# Editing a nanobody against the Schizotequatrovirus head completion adaptor

Target sequence: MDIGTLTALCERAALLSVHLPVEKRDRCLSMIDVLLANSYWPDLKIGGWLEHIITVCIENGITTIDAEREFSRPIKHAYYRSIGLEPPVTIDLSRAP

Starting nanobody, numbered sequentially along the chain: EVQLVESGGGLVQPGGSLRLSCAASGRSISTLNMAWYRQAPGKGRELVAGITISGFTPYADSVKGRFTISRDNAKNTLYLQMNSLRPEDTAVYYCVAAEPRGLGSLLGNTGSAGYWGQGTLVTVSS

The predicted pose of the binder on its target:
């Protein structure tokens, strides 16, 4: 994954993770450091780790984000670009689910 | 190779304001994740506020709405504006910086990574 895209996603995941209970916070923040050290991992593997972190945050009442907008869409965009394709056309979510 | 020097600590009355500064040298702060930590007497270090390379600013729940972290890349200086100070804000405040790969350690378990200043004492007391 492009290091700029990975850094942006990890920063957003960290913004949520700091609000977790200490044990879960430290575990998720440690996963973020592992991700930042491993930008050469397949995008789907990186995405799986980010989705796990977001799932932990949601399960602990940290629900202030649109997971599709903040994580799933940017991860898909990075994946398509990594294989030389254009990402799917972005739909205006203010009028559609 | 990064050196951090905090300043601006002192004695202030409850409800007062104080601005902390952290002068960095050796490297541009635009390439670093940065944070303020504090340690109250007899307690462990805790994150007060962070600022990521991209400019996201996580805050501890106990200071949200009262404290503002900021940076001036041209002056290579990190700031913490502290308003509505309470006696429980009394602590030594540390400026901390980490490499991009140290983001998680900076925000969670920084005792294992990063560059630390020597601290500045803030006392909130009548």
């Amino acid at each position: 994954m492009d290091i700029g895209t990975l850094t942006a996603l990890c920063e957003r995941a960290a913004l949520l993770s700091v609000h977790l209970p200490v044990e879960k916070r430290d575990r998720c923040l440690s996963m973020i450091d592992v991700l930042l050290a491993n930008s050469y991992w397949p995008d789907l593997k990186i995405g799986g780790w980010l989705e796990h972190i977001i799932t932990v945050c949601i399960e602990n009442g940290i629900t202030t984000i649109d997971a599709e907008r903040e994580f799933s869409r940017p991860i898909k965009h990075a994946y398509y670009r990594s294989i030389g394709l254009e990402p799917p056309v972005t739909i205006d979510l203010s009028r559609a689910p | 190779e990064v050196q951090l020097v905090e300043s601006g600590g002192g004695l202030v009355q409850p409800g007062g304001s104080l601005r902390l500064s952290c002068a960095a040298s050796g490297r541009s702060i635009s390439t670093l994740n940065m944070a303020w930590y504090r340690q109250a007497p007899g307690k462990g270090r805790e994150l007060v506020a962070g600022i990521t390379i991209s400019g996201f600013t996580p805050y501890a729940d106990s200071v949200k709405g009262r404290f503002t972290i900021s940076r001036d890349n041209a002056k290579n200086t990190l700031y913490l504006q502290m308003n509505s100070l309470r006696p429980e804000d009394t602590a030594v405040y540390y400026c901390v910086a980490a490499e991009p790969r140290g983001l998680g350690s900076l925000l969670g378990n920084t005792g294992s990574a990063g560059y630390w200043g020597q601290g500045t004492l803030v006392t909130v007391s009548s």

All structures here are modeled, and the effects on binding are computed estimates that no experiment has tested.

## L103V + L107S

What happens when two CDR3 leucines are shortened by L103V + L107S?

Computed binding drops sharply, so the starting nanobody remains the parent sequence. There, L103 lies against target E11, A14 and L36, while L107 meets target V18. The candidate has no reliable pose, plausibly because it gives up nonpolar packing.

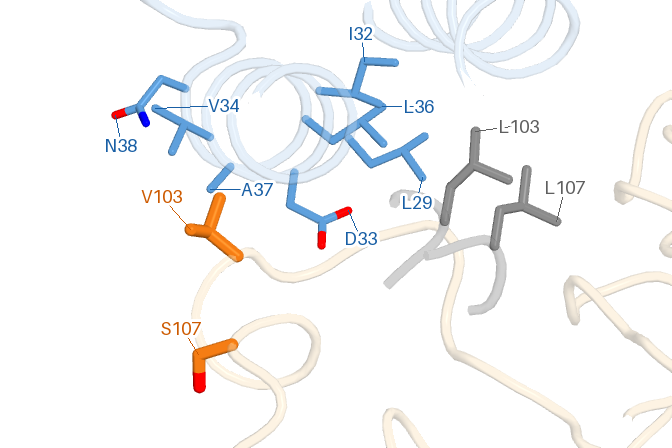
L103V + L107S overlaid on the parent pose near target L29, D33 and L36, with old side chains gray, new ones orange and target residues blue. Each close-up shows one of several predicted models, with close polar atoms joined by dashes; the description keeps to bonds found in a majority of the models.

## P58T + G108S

How does P58T + G108S, adding hydroxyls to CDR2 and CDR3, fare?

The calculation favors it, and it becomes the parent sequence. T58 keeps proline's contact with target L15 and also reaches V18, whereas S108, like glycine, only grazes the target. Elsewhere, binder L107 gains target A14 and binder F56 leaves target E11. Broader nonpolar packing may explain the gain, though neither edit is tested alone.

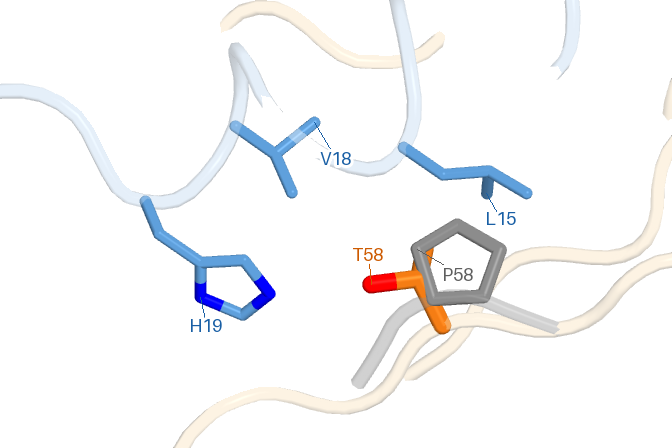
P58T beside target L15, V18 and H19.

## T58Q

Does the longer amide of T58Q suit this CDR2 position?

Computed binding goes down, and T58 stays. Glutamine still touches target L15 and V18, and binder R101 gains target L36, so the contacts do not explain the decline. A polar amide may be costly to bury against this nonpolar patch.

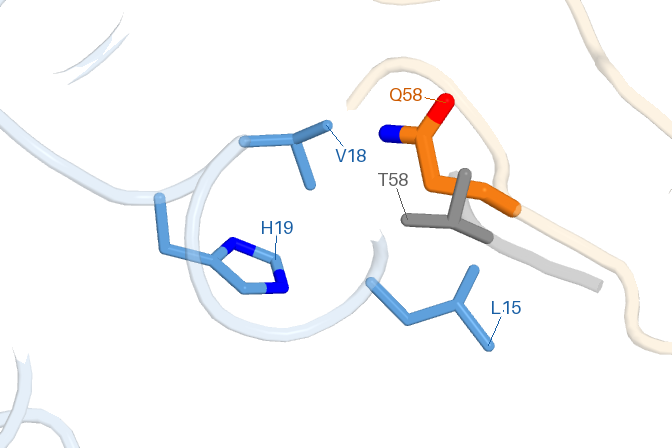
T58Q beside target L15, V18 and H19.

## L107N

What does L107N, a polar swap of similar size in CDR3, do?

It is strongly disfavored by the calculation, and L107 is kept. Leucine sits among target A14, V18 and L29, while the asparagine candidate cannot be placed with confidence. That suggests this site needs hydrophobicity as well as volume.

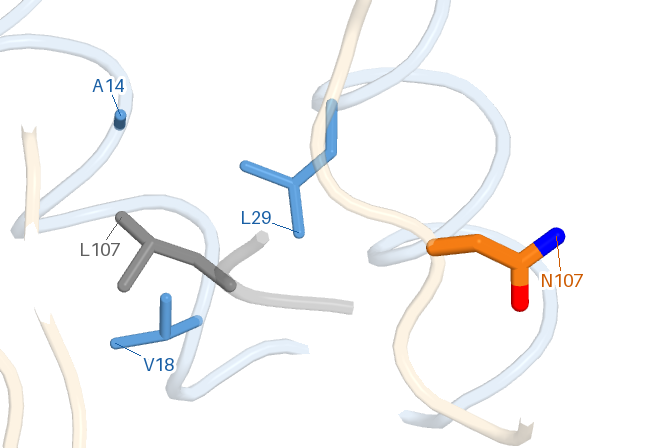
L107N overlaid on the parent pose near target A14, V18 and L29.

## S54H + G104N

What follows when S54H + G104N enlarges residues in CDR2 and CDR3?

Computed binding falls steeply, and neither edit is kept. In the parent sequence, S54 hydrogen-bonds to target E11, and G104 makes a backbone hydrogen bond with target D33. No dependable pose emerges, perhaps because added bulk crowds either contact.

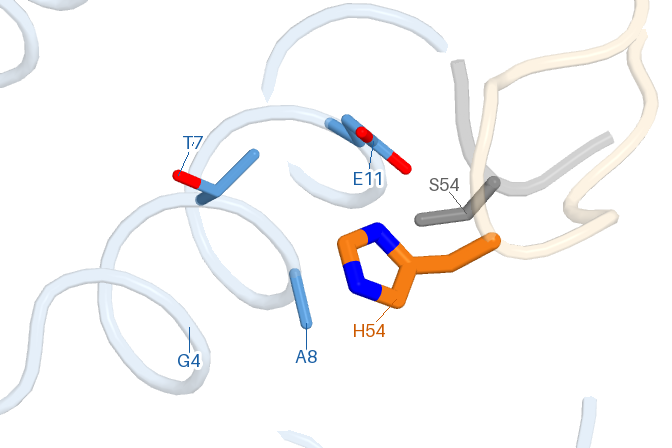
S54H near target T7, A8 and E11.

## S54Y

How does an aromatic ring fare in the single edit S54Y?

The calculation heavily disfavors it, leaving S54 in place. The candidate lacks a convincing pose, and tyrosine is probably too large to fit where serine bonds to E11 on the target helix.

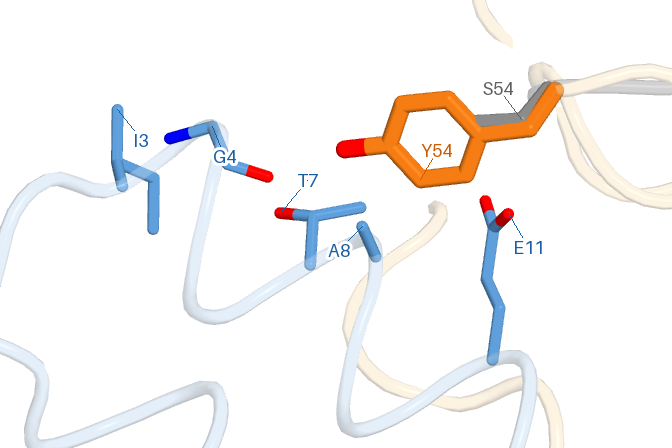
S54Y overlaid on the parent pose near target T7, A8 and E11.

## R101S + G104P

What is the effect of R101S + G104P in CDR3?

Computed binding goes far down, and the pair is dropped. In the parent sequence, R101 touches target A37 and G104 bonds to target D33, but the candidate's placement is uncertain. Proline lacks a backbone NH and restricts loop shape, which could break the D33 bond, although losing arginine may also matter.

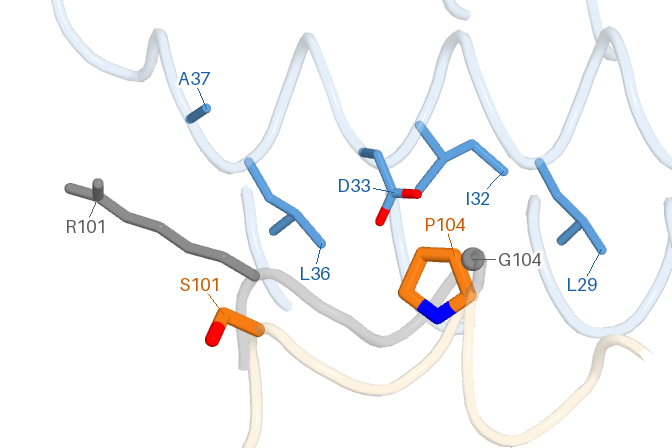
R101S + G104P near target D33, L36 and A37.

## G102N

Does giving a CDR3 glycine a side chain through G102N matter?

Computed binding goes up, and N102 joins the parent sequence. Both residues only brush target D33, so the contacts leave the gain unexplained. An effect on the loop's preferred shape is one possibility.

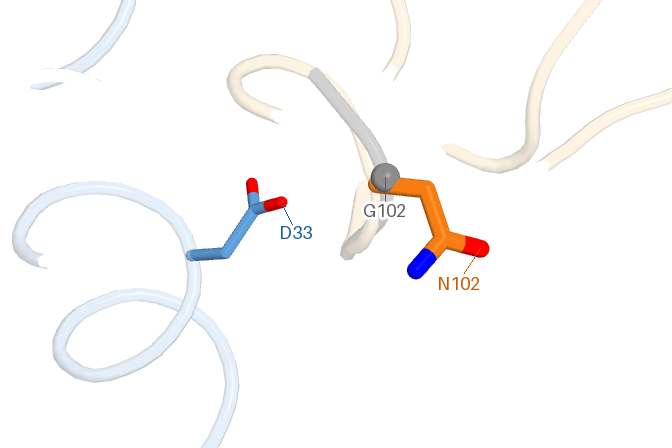
G102N beside target D33.

## G104H + L107M

How does CDR3 respond to G104H + L107M?

This candidate is strongly disfavored by the calculation and set aside. It yields no trustworthy pose. Histidine may obstruct glycine's close approach to target D33, or flexible methionine may fit target A14, V18 and L29 less well than leucine.

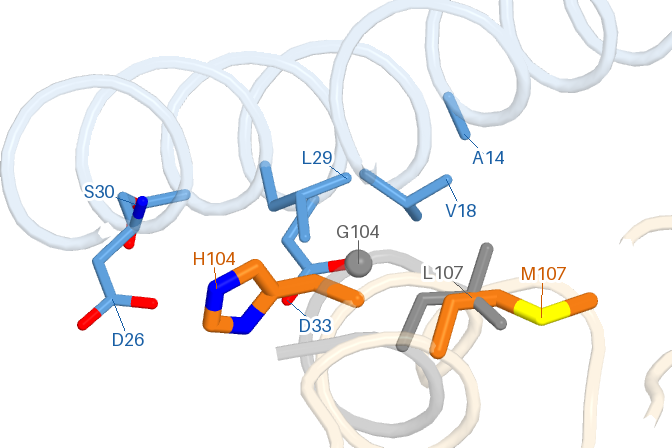
G104H + L107M near target A14, V18, L29 and D33.

## I53R

What does a positive charge from I53R do in CDR2?

Computed binding is essentially unchanged, and I53 stays. Isoleucine merely skims target E11, and arginine does likewise with T7 and E11, forming no salt bridge. Binder framework residue L47 picks up target V18 without evident benefit.

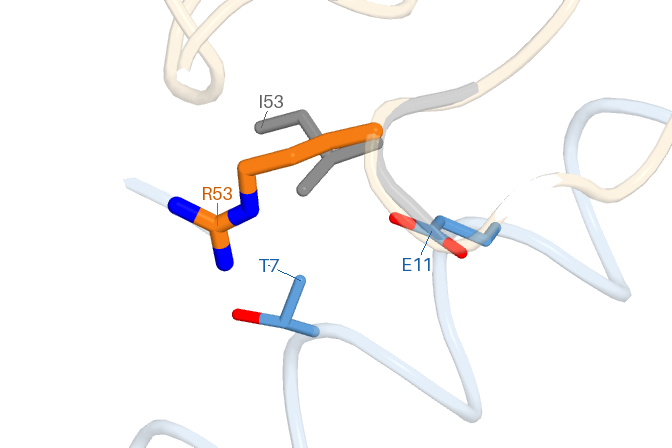
I53R beside target T7 and E11.

## S54T + T58V

What comes of two conservative CDR2 edits, S54T + T58V?

The calculation disfavors them, so the parent sequence stands. T54 retains the hydrogen bond to target E11 and adds packing there, while V58 still meets target L15 and V18. These contacts offer no clear cause for the decline.

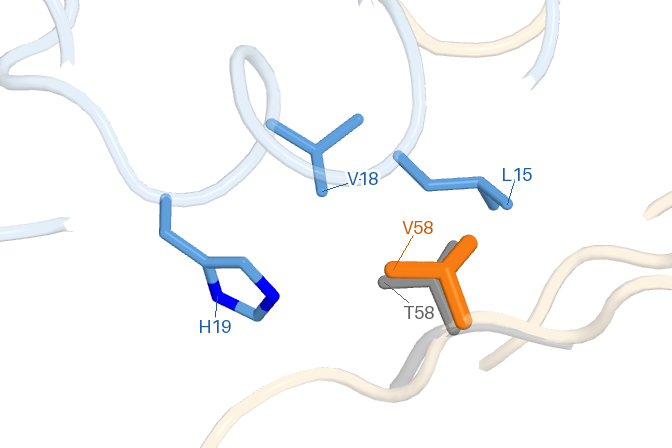
T58V beside target L15, V18 and H19.

## N33L + S108Y

How does N33L + S108Y, spanning CDR1 and CDR3, compare?

Computed binding plunges, and both edits are discarded. Binder N33 has only a glancing contact with target E11, as binder S108 does with target R25, D26 and L29, yet the candidate finds no reliable pose. Light contact may not mean there is room for a ring like tyrosine, though either edit could be responsible.

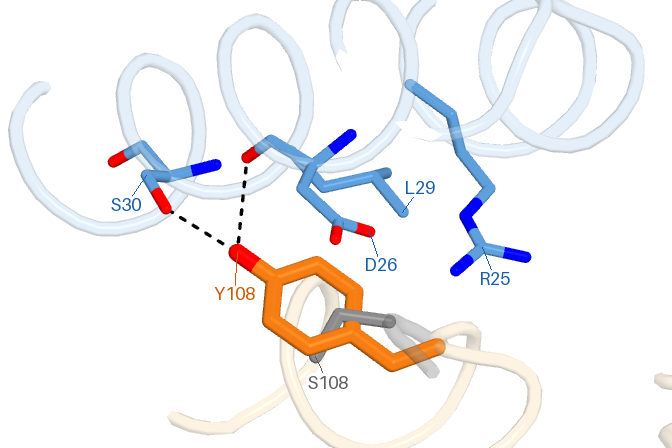
S108Y near target R25, D26 and L29.

## S105I + S108P

What if S105I + S108P replaces two CDR3 serines?

The pair is heavily disfavored by the calculation, and both serines stay. Binder S105 holds target D33 through backbone and side-chain hydrogen bonds, and isoleucine cannot supply the latter. Proline could also distort the loop, but the modeled pose is too uncertain to tell.

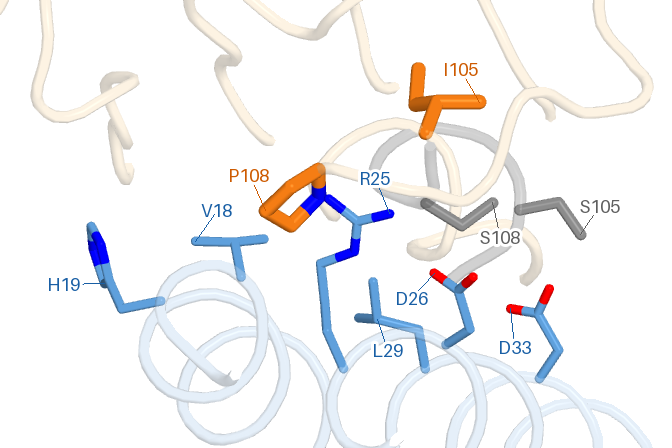
S105I + S108P overlaid on the parent pose near target R25, D26, L29 and D33.

## S54N + N109S

What results from S54N + N109S, trading serine and asparagine between CDR2 and CDR3?

Computed binding rises, making this candidate the parent sequence. N54 keeps the hydrogen bond to target E11 and adds packing and a backbone bond. Where N109 leaned on target R25, S109 forms side-chain and backbone hydrogen bonds with target D26. Binder L107 and S108 gain backbone bonds to target R25, and binder L47 meets target V18. The richer polar network probably helps, but neither edit can be credited alone.

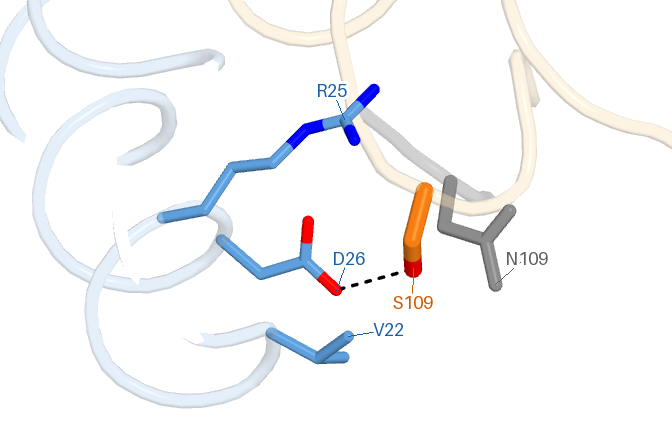
N109S beside target V22, R25 and D26.

## T52R + R101I

What happens when T52R + R101I adds an arginine to CDR2 and removes one from CDR3?

The calculation strongly disfavors the candidate, which is not carried forward. Binder T52 hydrogen-bonds to target E11 and nestles against E11 and L15, whereas binder R101 now scarcely reaches the target. With no credible pose to inspect, crowding at position 52 is only a likely explanation.

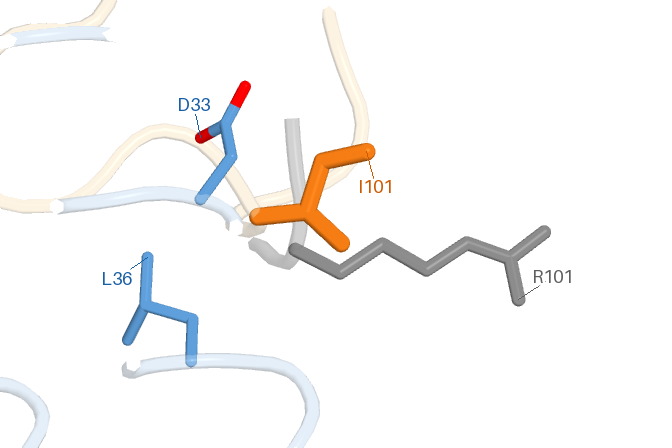
R101I overlaid on the parent pose near target D33 and L36.

## L103Y

How does L103Y, an aromatic replacement in CDR3, perform?

Computed binding goes down sharply, so L103 remains. Leucine rests against target E11 and A14 and makes a backbone hydrogen bond to target D33. The candidate cannot be positioned reliably, suggesting that tyrosine's long, rigid side chain does not fit there.

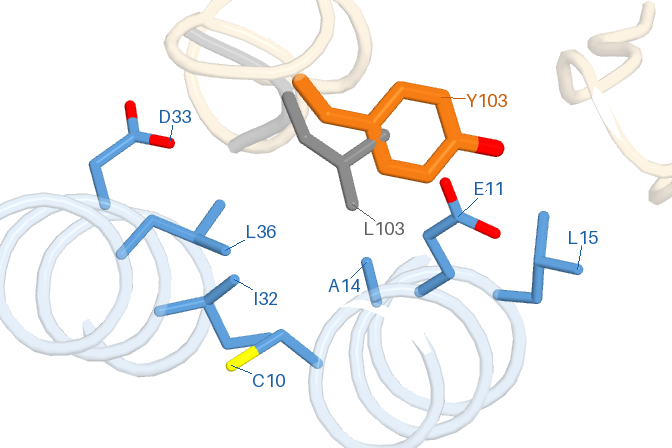
L103Y among target E11, A14, D33 and L36.

## F56Y

What does the extra hydroxyl of F56Y do in CDR2?

The calculation shows no real preference, and F56 is retained. Tyrosine preserves the contact with target L15, adds one with E11 and hydrogen-bonds to R12. The cost of taking the hydroxyl out of water may offset these additions.

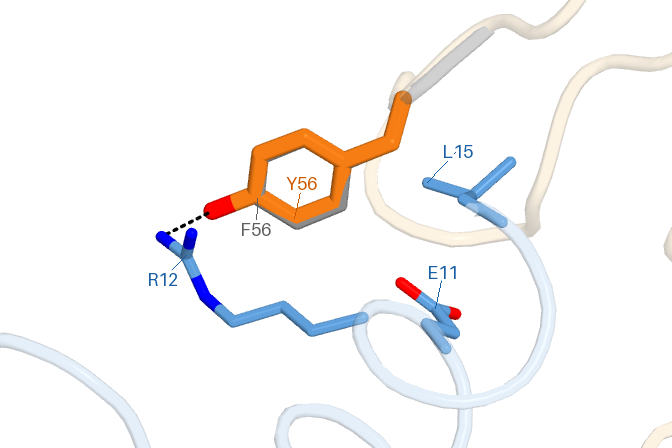
F56Y beside target E11, R12 and L15.

## N54K + S109F

How do the larger side chains of N54K + S109F fare?

Computed binding falls a long way, and the parent sequence holds. K54 lies along target T7, A8 and E11 and keeps the backbone bond to E11, but loses the side-chain one. F109 has no consistent target contact, so the bonds to target D26 vanish, and binder L107 loses its bond to target R25. The added packing apparently cannot replace these hydrogen bonds.

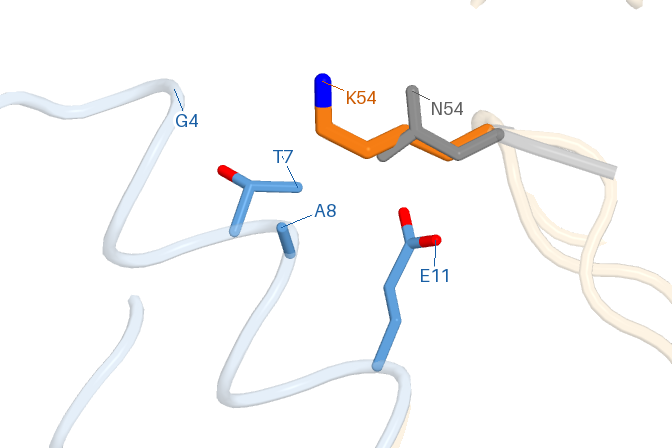
N54K near target T7, A8 and E11.

## T58L

What changes with T58L, a larger, nonpolar residue in CDR2?

Computed binding stays about level, and T58 is kept. Leucine still covers target L15 and V18 but lacks the hydrogen bond threonine now makes to target H19. Binder L47 and L107 also lose target V18 and A14, respectively. Leucine's greater hydrophobicity may compensate.

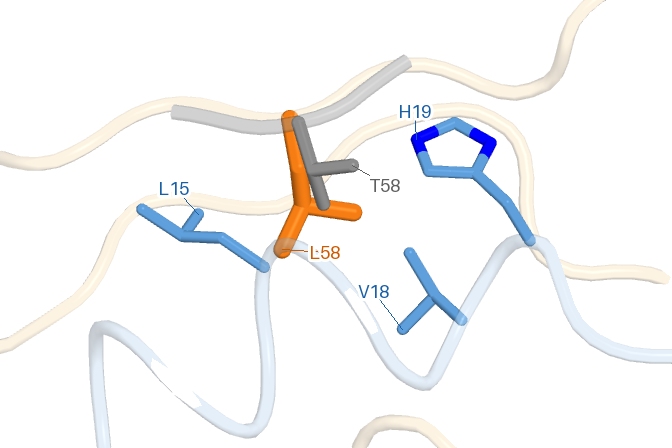
T58L beside target L15, V18 and H19.

## S54N + T58 from P58T + G102N + G108S + N109S

The best design carries these five edits, and its computed binding is far above that of the starting nanobody.

Final sequence: EVQLVESGGGLVQPGGSLRLSCAASGRSISTLNMAWYRQAPGKGRELVAGITINGFTTYADSVKGRFTISRDNAKNTLYLQMNSLRPEDTAVYYCVAAEPRNLGSLLSSTGSAGYWGQGTLVTVSS

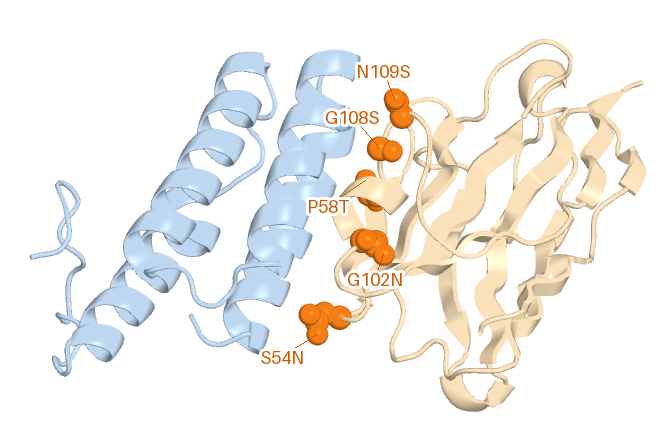
The final complex, with the target pale blue, the binder pale orange and side chains that differ from the start as orange spheres.

The predictions favor a binder that hydrogen-bonds to three acidic residues on the target's helices. Compact polar side chains serve here: binder T52 and N54 for target E11, binder S105 for target D33, and binder S109 for target D26. Backbone bonds also link binder positions 103 to 105 with target D33, and 107 and 108 with target R25.

They also favor covering the nonpolar patch of target A14, L15, V18 and L29, using binder leucines 103 and 107 alongside L47, F56 and T58. Binder T58 and framework D61 add hydrogen bonds to target H19. In the binder, asparagine is preferred to glycine at 102 despite little contact, while arginine at 53, tyrosine at 56 and leucine at 58 are tolerated.

The clearest things to avoid, according to the predictions, are tyrosine at binder position 54 or 103 and a polar amide at 107 or, less severely, 58. Every candidate that replaces binder G104, or puts a bulky residue or proline at 52, 105, 108 or 109, is also strongly disfavored, though that evidence comes only from paired edits.